The starting design is a 63-residue helical minibinder that rests its second and third helices against a bacterial metallopeptidase family protein. Nothing here has been assayed: the structures and all effects on binding are a model's predictions.

Target sequence: MNRQDFIALVERSWAAIPGEFLERVDNLSLQVEDWADVETLAEVGFEDPRDLLGFYRGLPLDERGFDQLPGLPDVIVLYQRAIEEYARESGEGLLRVIRETLLHELAHYFGFSEEEMDHIEAHWAESGH

Starting binder sequence: SLEEKFKKAEKKIEFLYEKGYLDESGYEFASNFLKRARKKDEDGQKRYLMFLEIYLRFSELLN

Here is the predicted structure of the unmutated complex.
């Protein structure tokens, strides 16, 4: 789909975020790109851009404390084409894939480990097959 | 209070499961996540409850 329609779906998912949370994290940026670049893929240990649906860059909330002053901007990036490919191949609805990707990256912001995130996103953790 | 938030979360999980917004896997995840949250200190409990609220809202919006 075009970028504007994809962003609209992302905004619908973002609307689920509690307003109290958004007031505390006004330095959190949400971006949409087509694909992860080579440098980003290497950073997370991937070779295929289809394998990286989203990316979180920043200092997790756990490391800052919940009530600390805002630091440098944090970024969540959603990779539109990887998400669309995954939805087509898996048969999952596009909005569901967007929400699961967003939730995964928010788990990083909340300071959950990859092991904890596997428990959070059981279906997502199985998607690598 | 945090206890009130825990009780609200428990009721929300049961409600969403009863209405079909959570499947068995989602219900089991959310219930176990809340149990782990209770074991955290006060700051951890706030963090876990905030994340759980987002998870449950996402589950409710998937129709």
């Amino acid at each position: 789909m075009n970028r504007q329609d994809f962003i609209a779906l992302v905004e619908r998912s973002w609307a689920a975020i509690p307003g109290e949370f958004l007031e505390r994290v006004d330095n959190l940026s949400l971006q949409v790109e087509d694909w992860a670049d080579v440098e980003t893929l290497a950073e997370v240990g991937f070779e295929d851009p289809r394998d990286l649906l989203g990316f979180y860059r920043g200092l997790p909330l756990d490391e800052r404390g919940f009530d600390q002053l805002p630091g440098l901007p944090d970024v969540i990036v959603l990779y539109q084409r990887a998400i669309e490919e995954y939805a087509r191949e898996s048969g999952e609805g596009l909005l569901r894939v967007i929400r699961e990707t967003l939730l995964h990256e928010l788990a990083h912001y909340f300071g959950f480990s990859e092991e904890e995130m596997d428990h959070i996103e059981a279906h997502w953790a199985e998607s690598g097959h | 209070s945090l206890e009130e938030k825990f009780k609200k979360a428990e009721k929300k999980i049961e409600f969403l499961y009863e209405k079909g917004y959570l499947d068995e896997s989602g219900y089991e995840f959310a219930s176990n996540f809340l149990k782990r949250a209770r074991k955290k200190d006060e700051d951890g409990q706030k963090r876990y409850l905030m994340f759980l609220e987002i998870y449950l809202r996402f589950s409710e919006l998937l129709n």

On the binder's third helix, Met50, Phe51, Ile54, Tyr55 and Phe58 cover a nonpolar surface that includes target Ile17, Phe21, Leu103 and Phe110. From the second helix, binder Phe29 and Phe33 reach target Ile120. All mutations are in the binder, and each variant is built from and compared with the incumbent, the best design so far.

## Variant 1

Problem: Binder Leu62, ending the third helix, lies against target Arg96 and Arg99. Good or bad for predicted binding: p.Leu62Arg?

Solution: Very good, and this becomes the incumbent. Arg62 sits near the likewise positive target Arg96, which does not explain the gain. New contacts elsewhere may contribute: binder Arg36 forms a salt bridge with target Glu116, and binder Arg47 hydrogen-bonds to the backbone of target Gly111.

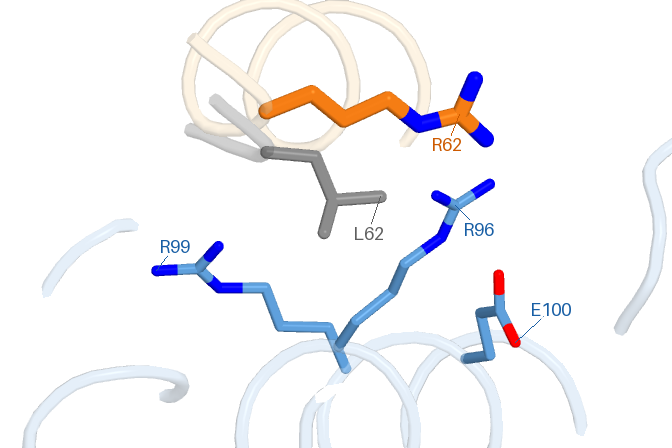
The p.Leu62Arg site, with the old side chain gray, the new one orange, and target Arg96, Arg99 and Glu100 blue. Throughout, dashed lines are the polar contacts of just the one model drawn; the text follows the consensus of the predictions, so the two can differ.

## Variant 2

Problem: Binder Phe29 and Phe33 touch target Ile120 and Phe112 respectively, Lys46 pairs with target Asp67, and Tyr55 hydrogen-bonds to target His123. For predicted binding, is p.Phe29Lys + p.Phe33Asp + p.Lys46Asn + p.Tyr55Asn an upgrade or a downgrade?

Solution: A steep downgrade, with no reliable binding arrangement. Stripping away three aromatic rings probably costs nonpolar packing, though no single mutation can be blamed.

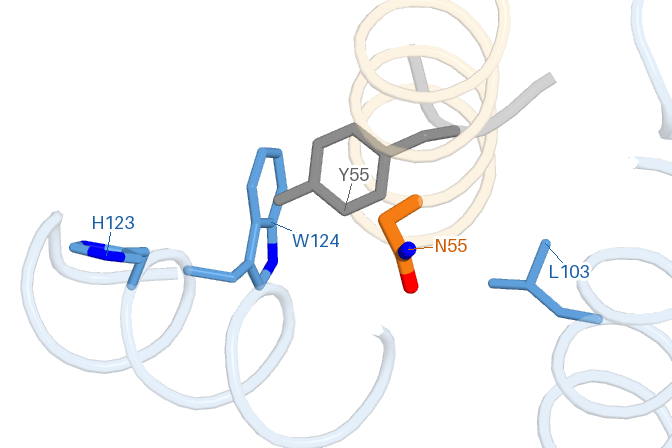
The p.Tyr55Asn site with target Leu103, His123 and Trp124.

## Variant 3

Problem: Binder Lys5 pairs with target Glu20, Ser25 and Phe29 border target His123, and Met50 touches target Phe21, Phe66 and Phe110. Is p.Lys5Tyr + p.Ser25Gln + p.Phe29Gln + p.Met50Asp expected to bind worse?

Solution: Yes, worse. Asp50 pairs with target Arg24 and Gln29 bonds to the backbone of target His119, but Tyr5 finds no lasting partner. The new polar contacts apparently fail to repay the combined losses.

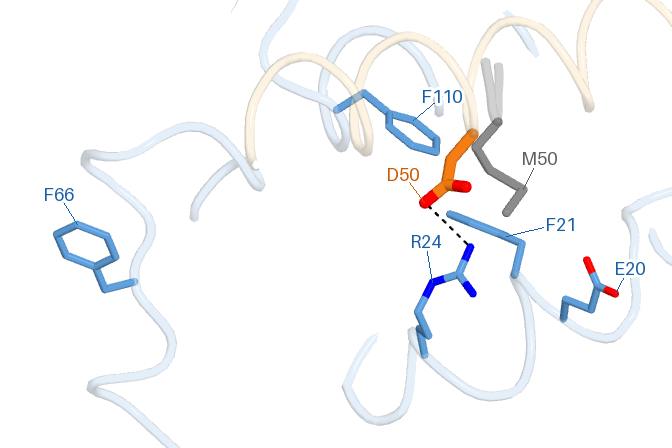
The p.Met50Asp site with target Phe21, Arg24, Phe66 and Phe110.

## Variant 4

Problem: Binder Phe33, on the second helix, rests on target Phe112 and Glu116. Does p.Phe33Trp weaken or strengthen the modelled grip?

Solution: Neither; it is essentially unchanged, and the incumbent stays. Trp33 touches target Phe112 and Ile120, while binder Lys40 replaces Arg36 as the partner of target Glu116. Either aromatic side chain seems to serve.

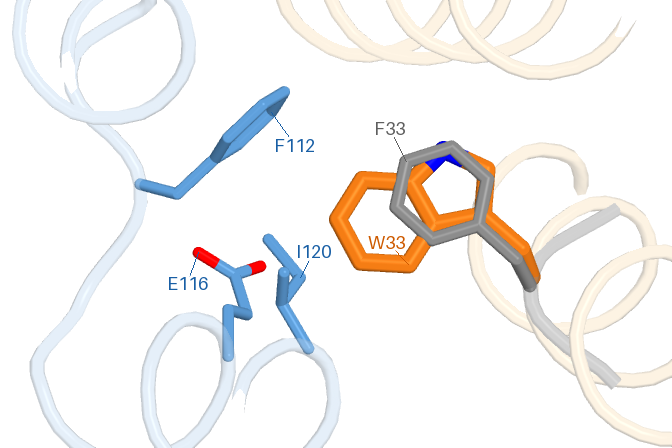
The p.Phe33Trp site with target Phe112, Glu116 and Ile120.

## Variant 5

Problem: Binder Ile54, on the third helix, nestles among target Ile17, Phe21, Leu103, Leu106 and Phe110. Does p.Ile54Val outperform the incumbent in predicted binding?

Solution: No, it underperforms. Val54 reaches only target Ile17 and Leu103. One carbon smaller, it probably underfills this hydrophobic pocket.

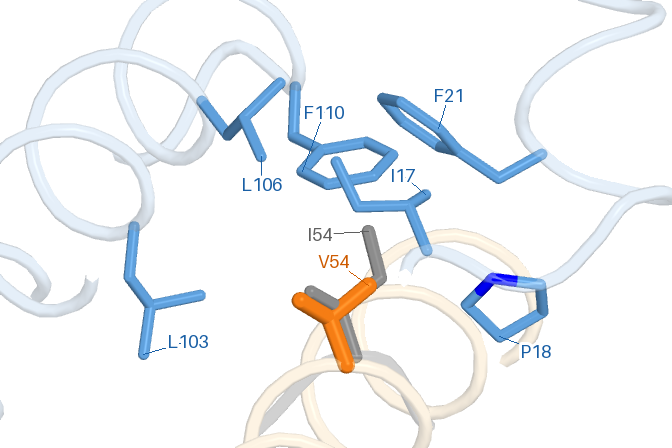
The p.Ile54Val site with target Ile17, Phe21, Leu103, Leu106 and Phe110.

## Variant 6

Problem: Binder Phe33 and Tyr48 contact target Phe112 and Glu116, while binder Phe51 and Phe58 cover the surface around target Leu103. What is the predicted consequence of p.Phe33Tyr + p.Tyr48His + p.Phe51Arg + p.Phe58Leu?

Solution: Predicted binding becomes far weaker, and the binder's placement is uncertain. Putting arginine's charge into nonpolar surroundings is a plausible cause, but its effect is not isolated.

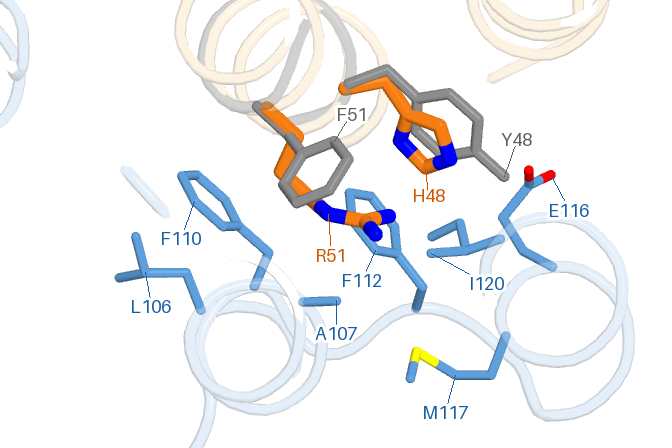
The p.Phe51Arg and p.Tyr48His sites, overlaid on the earlier design's pose, with target Phe110, Phe112, Glu116 and Ile120.

## Variant 7

Problem: Binder Arg36, on the second helix, forms a salt bridge with target Glu116 and touches target His119. Good or bad for predicted binding: p.Arg36Tyr?

Solution: Very bad. Tyr36 only grazes target Glu116. Losing the positive charge probably matters, since the harmless loss of this bridge in variant 4 comes with a lysine taking over.

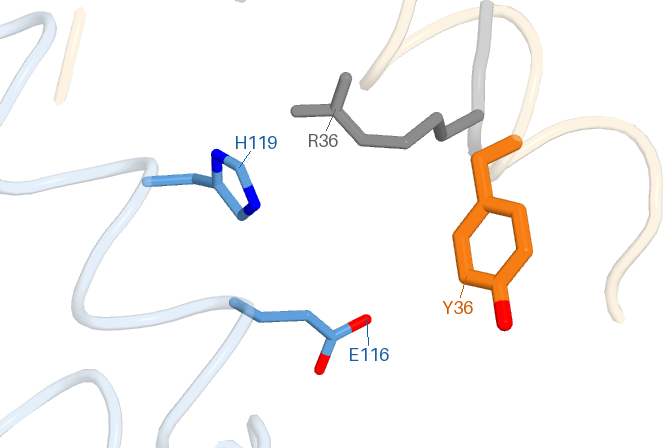
The p.Arg36Tyr site with target Glu116 and His119.

## Variant 8

Problem: Binder Tyr48, Met50, Arg57 and Phe58 contact a strip including target Glu116, Phe21, Pro18 and Leu103, respectively. Is p.Tyr48Arg + p.Met50Trp + p.Arg57Asp + p.Phe58Gly a predicted upgrade or downgrade?

Solution: A large downgrade, leaving no trustworthy model of the complex. Glycine removes a packing ring and may loosen the helix, while tryptophan may crowd its neighbours; the effects cannot be separated.

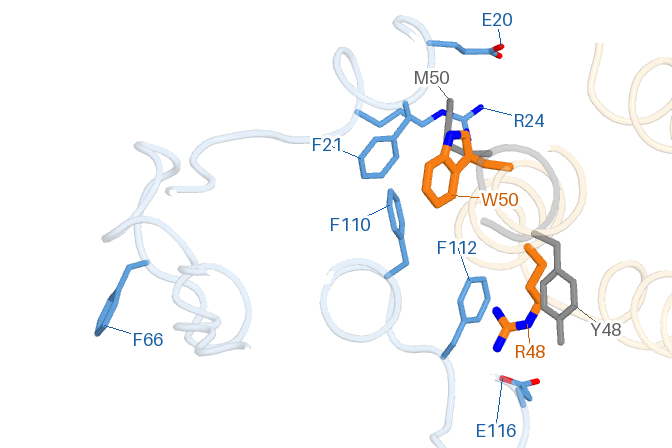
The p.Met50Trp and p.Tyr48Arg sites with target Phe21, Phe110, Phe112 and Glu116.

## Variant 9

Problem: Binder Gly26, on the second helix, just brushes target His123. Is p.Gly26Tyr expected to bind worse?

Solution: Yes, worse. Tyr26 leans on target His123 and bonds to its backbone, but binder Phe33, Arg36 and Arg47 each lose some contact. The added bulk may shift how the binder sits.

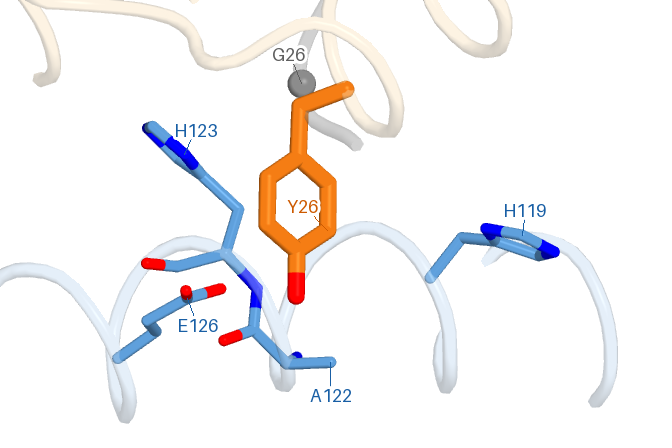
The p.Gly26Tyr site, with the old binder overlaid on the new pose, beside target His119, His123 and Glu126.

## Variant 10

Problem: Binder Phe29, on the second helix, lies against target Ile120 and His123. Does p.Phe29Ile weaken or strengthen the modelled grip?

Solution: It weakens it. Ile29 keeps both partners, so their identity does not explain the drop. A flat ring may fit better than a branched chain, and nearby binder Phe33 and Arg36 also lose contacts.

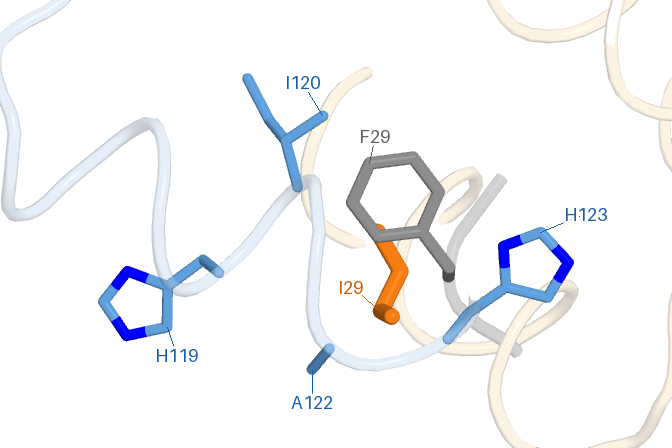
The p.Phe29Ile site with target His119, Ile120 and His123.

## Variant 11

Problem: The incumbent still has Phe29 against target Ile120 and His123. Does p.Phe29His outperform it in predicted binding?

Solution: No, it underperforms. His29 keeps target His123 but loses target Ile120. Taken with the isoleucine result, this suggests a preference for a side chain both aromatic and hydrophobic.

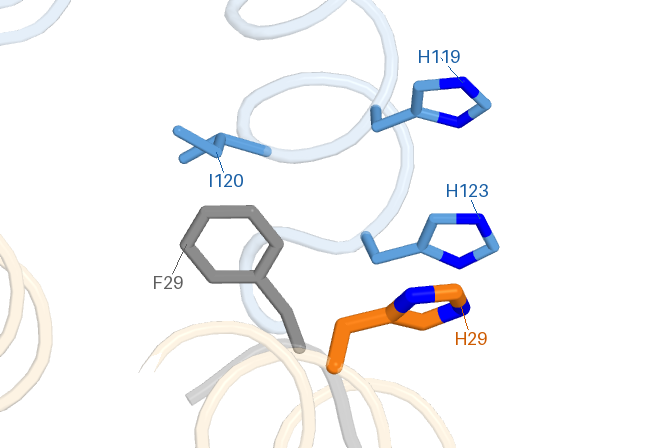
The p.Phe29His site with target His119, Ile120 and His123.

## Variant 12

Problem: Binder Lys5 and Lys46 pair with target Glu20 and Asp67, while binder Phe33 and Glu53 touch target Phe112 and Pro18, respectively. What is the predicted consequence of p.Lys5Tyr + p.Phe33Tyr + p.Lys46Tyr + p.Glu53Asp?

Solution: Computed binding becomes much weaker, without a dependable docking position. Lost salt bridges or a buried hydroxyl on Tyr33 could contribute, but neither is tested alone.

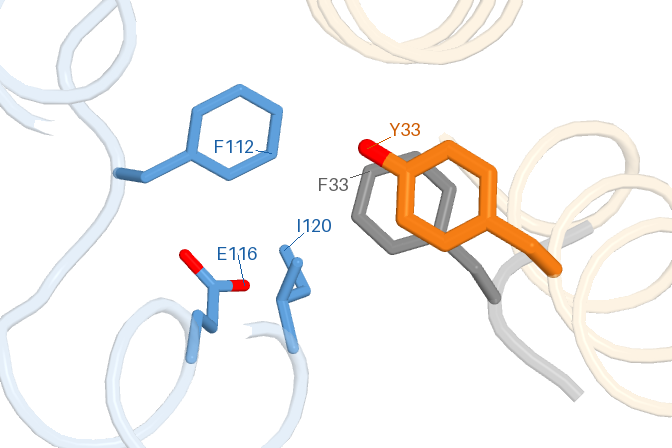
The p.Phe33Tyr site with target Phe112, Glu116 and Ile120.

## Variant 13

Problem: Binder Arg57, on the third helix, bonds to the backbone of target Ala16 and touches target Pro18. Good or bad for predicted binding: p.Arg57Tyr?

Solution: Very bad. The binder no longer settles convincingly, so there are no new contacts to read. A rigid, bulky ring may fit poorly beside this target loop.

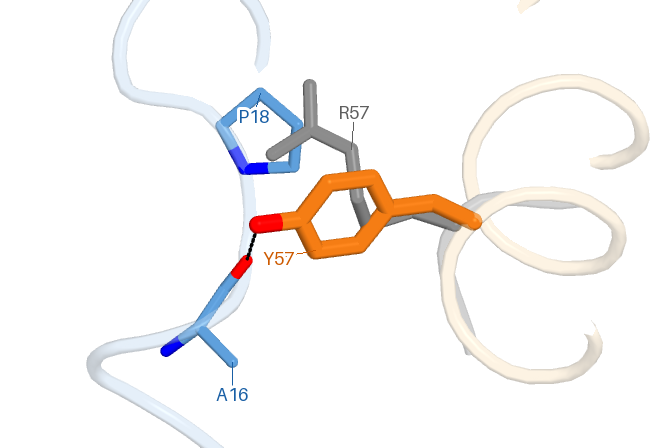
The p.Arg57Tyr site with target Ala16 and Pro18.

## Variant 14

Problem: Binder Glu53, on the third helix, touches target Pro18 and lies near target Glu20. Is p.Glu53Met expected to bind worse?

Solution: No, better, and it becomes the incumbent. Met53 only skims target Pro18, so the gain likely reflects relief of repulsion between the glutamates more than new packing.

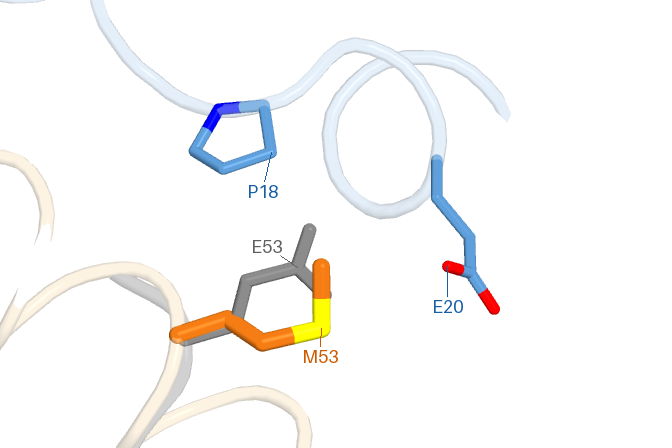
The p.Glu53Met site with target Pro18 and Glu20.

## Variant 15

Problem: Binder Phe29 and Tyr55 meet target His123, Phe58 covers target Ile17 and Leu103, and Leu61 touches target Arg99. Does p.Phe29Tyr + p.Tyr55Trp + p.Phe58Asn + p.Leu61Phe weaken or strengthen the modelled grip?

Solution: It weakens it greatly, and no credible bound arrangement emerges. Polar Asn58 probably suits its nonpolar surroundings poorly, though the three enlarged side chains may share responsibility.

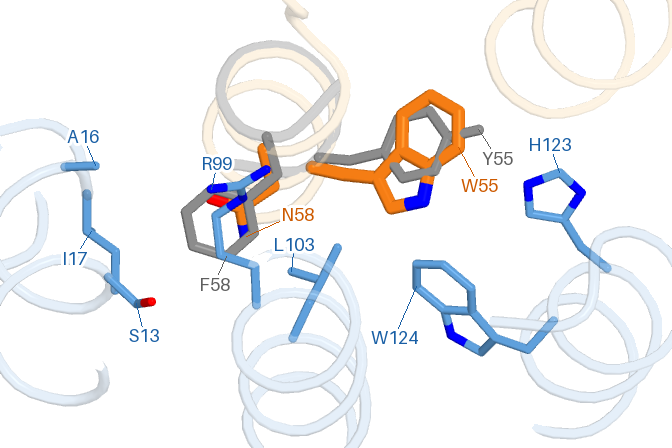
The p.Phe58Asn and p.Tyr55Trp sites, overlaid on the earlier design's pose, with target Ile17, Arg99, Leu103 and His123.

## Variant 16

Problem: Binder Lys46 now lacks a steady partner, Tyr48 bonds to target Glu116, Arg57 touches target Pro18, and Arg62 pairs with target Glu100 beside target Arg96. Does p.Lys46Glu + p.Tyr48Ser + p.Arg57Thr + p.Arg62Asp outperform the incumbent in predicted binding?

Solution: Yes, and it takes over as incumbent. Glu46 forms a salt bridge with target Arg24, and Asp62 with target Arg96 and Arg99, despite nearby target Glu100. Ser48 and Thr57 make only light contact. Better charge matching is a likely reason, though the credit belongs to the whole set.

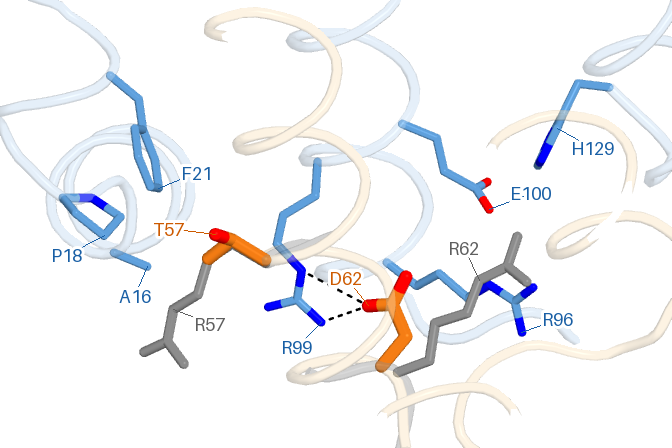
The p.Arg62Asp and p.Arg57Thr sites with target Pro18, Phe21, Arg96, Arg99 and Glu100.

## Variant 17

Problem: Binder Thr57 lightly touches target Ala16, Pro18 and Phe21. What is the predicted consequence of p.Thr57Ser?

Solution: Predicted binding becomes weaker. Ser57 no longer reaches target Phe21, and binder Lys8 and Asp43 lose their salt bridges to target Glu20 and Arg24. Threonine's methyl group may help seat this edge.

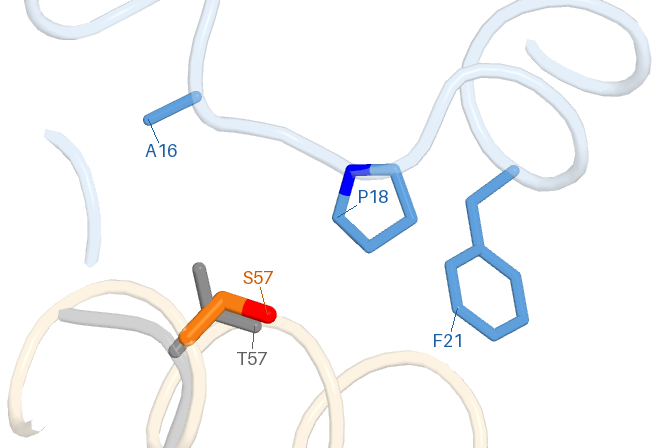
The p.Thr57Ser site with target Ala16, Pro18 and Phe21.

## Variant 18

Problem: Binder Ser48 brushes target Phe112, Met53 and Thr57 adjoin target Phe21, and Asp62 pairs with target Arg96 and Arg99. Good or bad for predicted binding: p.Ser48Tyr + p.Met53Glu + p.Thr57Arg + p.Asp62Leu?

Solution: Very bad, with no reliable placement, although all four are starting residues. Removing Asp62's salt bridges and returning a negative charge near target Glu20 may both contribute.

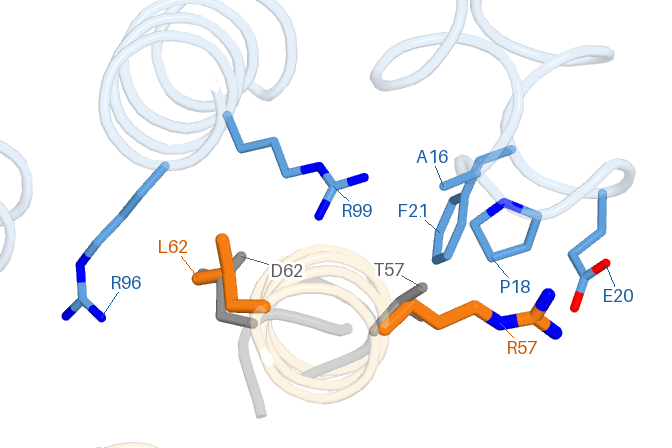
The p.Asp62Leu and p.Thr57Arg sites with target Pro18, Phe21, Arg96 and Arg99.

## What the predictions favor

The best design is variant 16, predicted to bind far better than the start. Relative to that start, it carries p.Lys46Glu + p.Tyr48Ser + p.Glu53Met + p.Arg57Thr + p.Leu62Asp.

Final binder sequence: SLEEKFKKAEKKIEFLYEKGYLDESGYEFASNFLKRARKKDEDGQERSLMFLMIYLTFSELDN

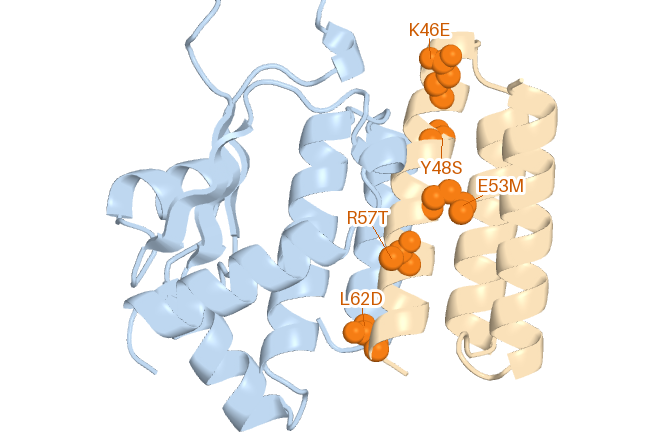
The final complex, with the target pale blue, the binder pale orange, and side chains that differ from the start as orange spheres.

The predictions favor a hydrophobic centre, with binder Met50, Phe51, Ile54, Tyr55 and Phe58 covering target Ile17, Phe21, Leu103 and Phe110. Of these, only Ile54 is tested alone, and even trimming it to valine hurts. Beside target Phe112, Ile120 and His123, binder position 29 does best as phenylalanine, while 33 accepts phenylalanine or tryptophan.

Around that centre they favor complementary charges: binder Arg36 and Lys40 facing target Glu116, binder Asp43 and Glu46 facing target Arg24, and binder Asp62 facing target Arg96 and Arg99. The support for Glu46 and Asp62 comes from combined mutations, and arginine also beats leucine at 62, so charge matching is not the whole explanation there. Near target Pro18, the preferred binder residues are uncharged methionine at 53 and threonine over serine at 57.

The predictions argue against shrinking the central side chains or making them polar, placing an acid at binder position 53, and introducing tyrosine at 26, 36 or 57.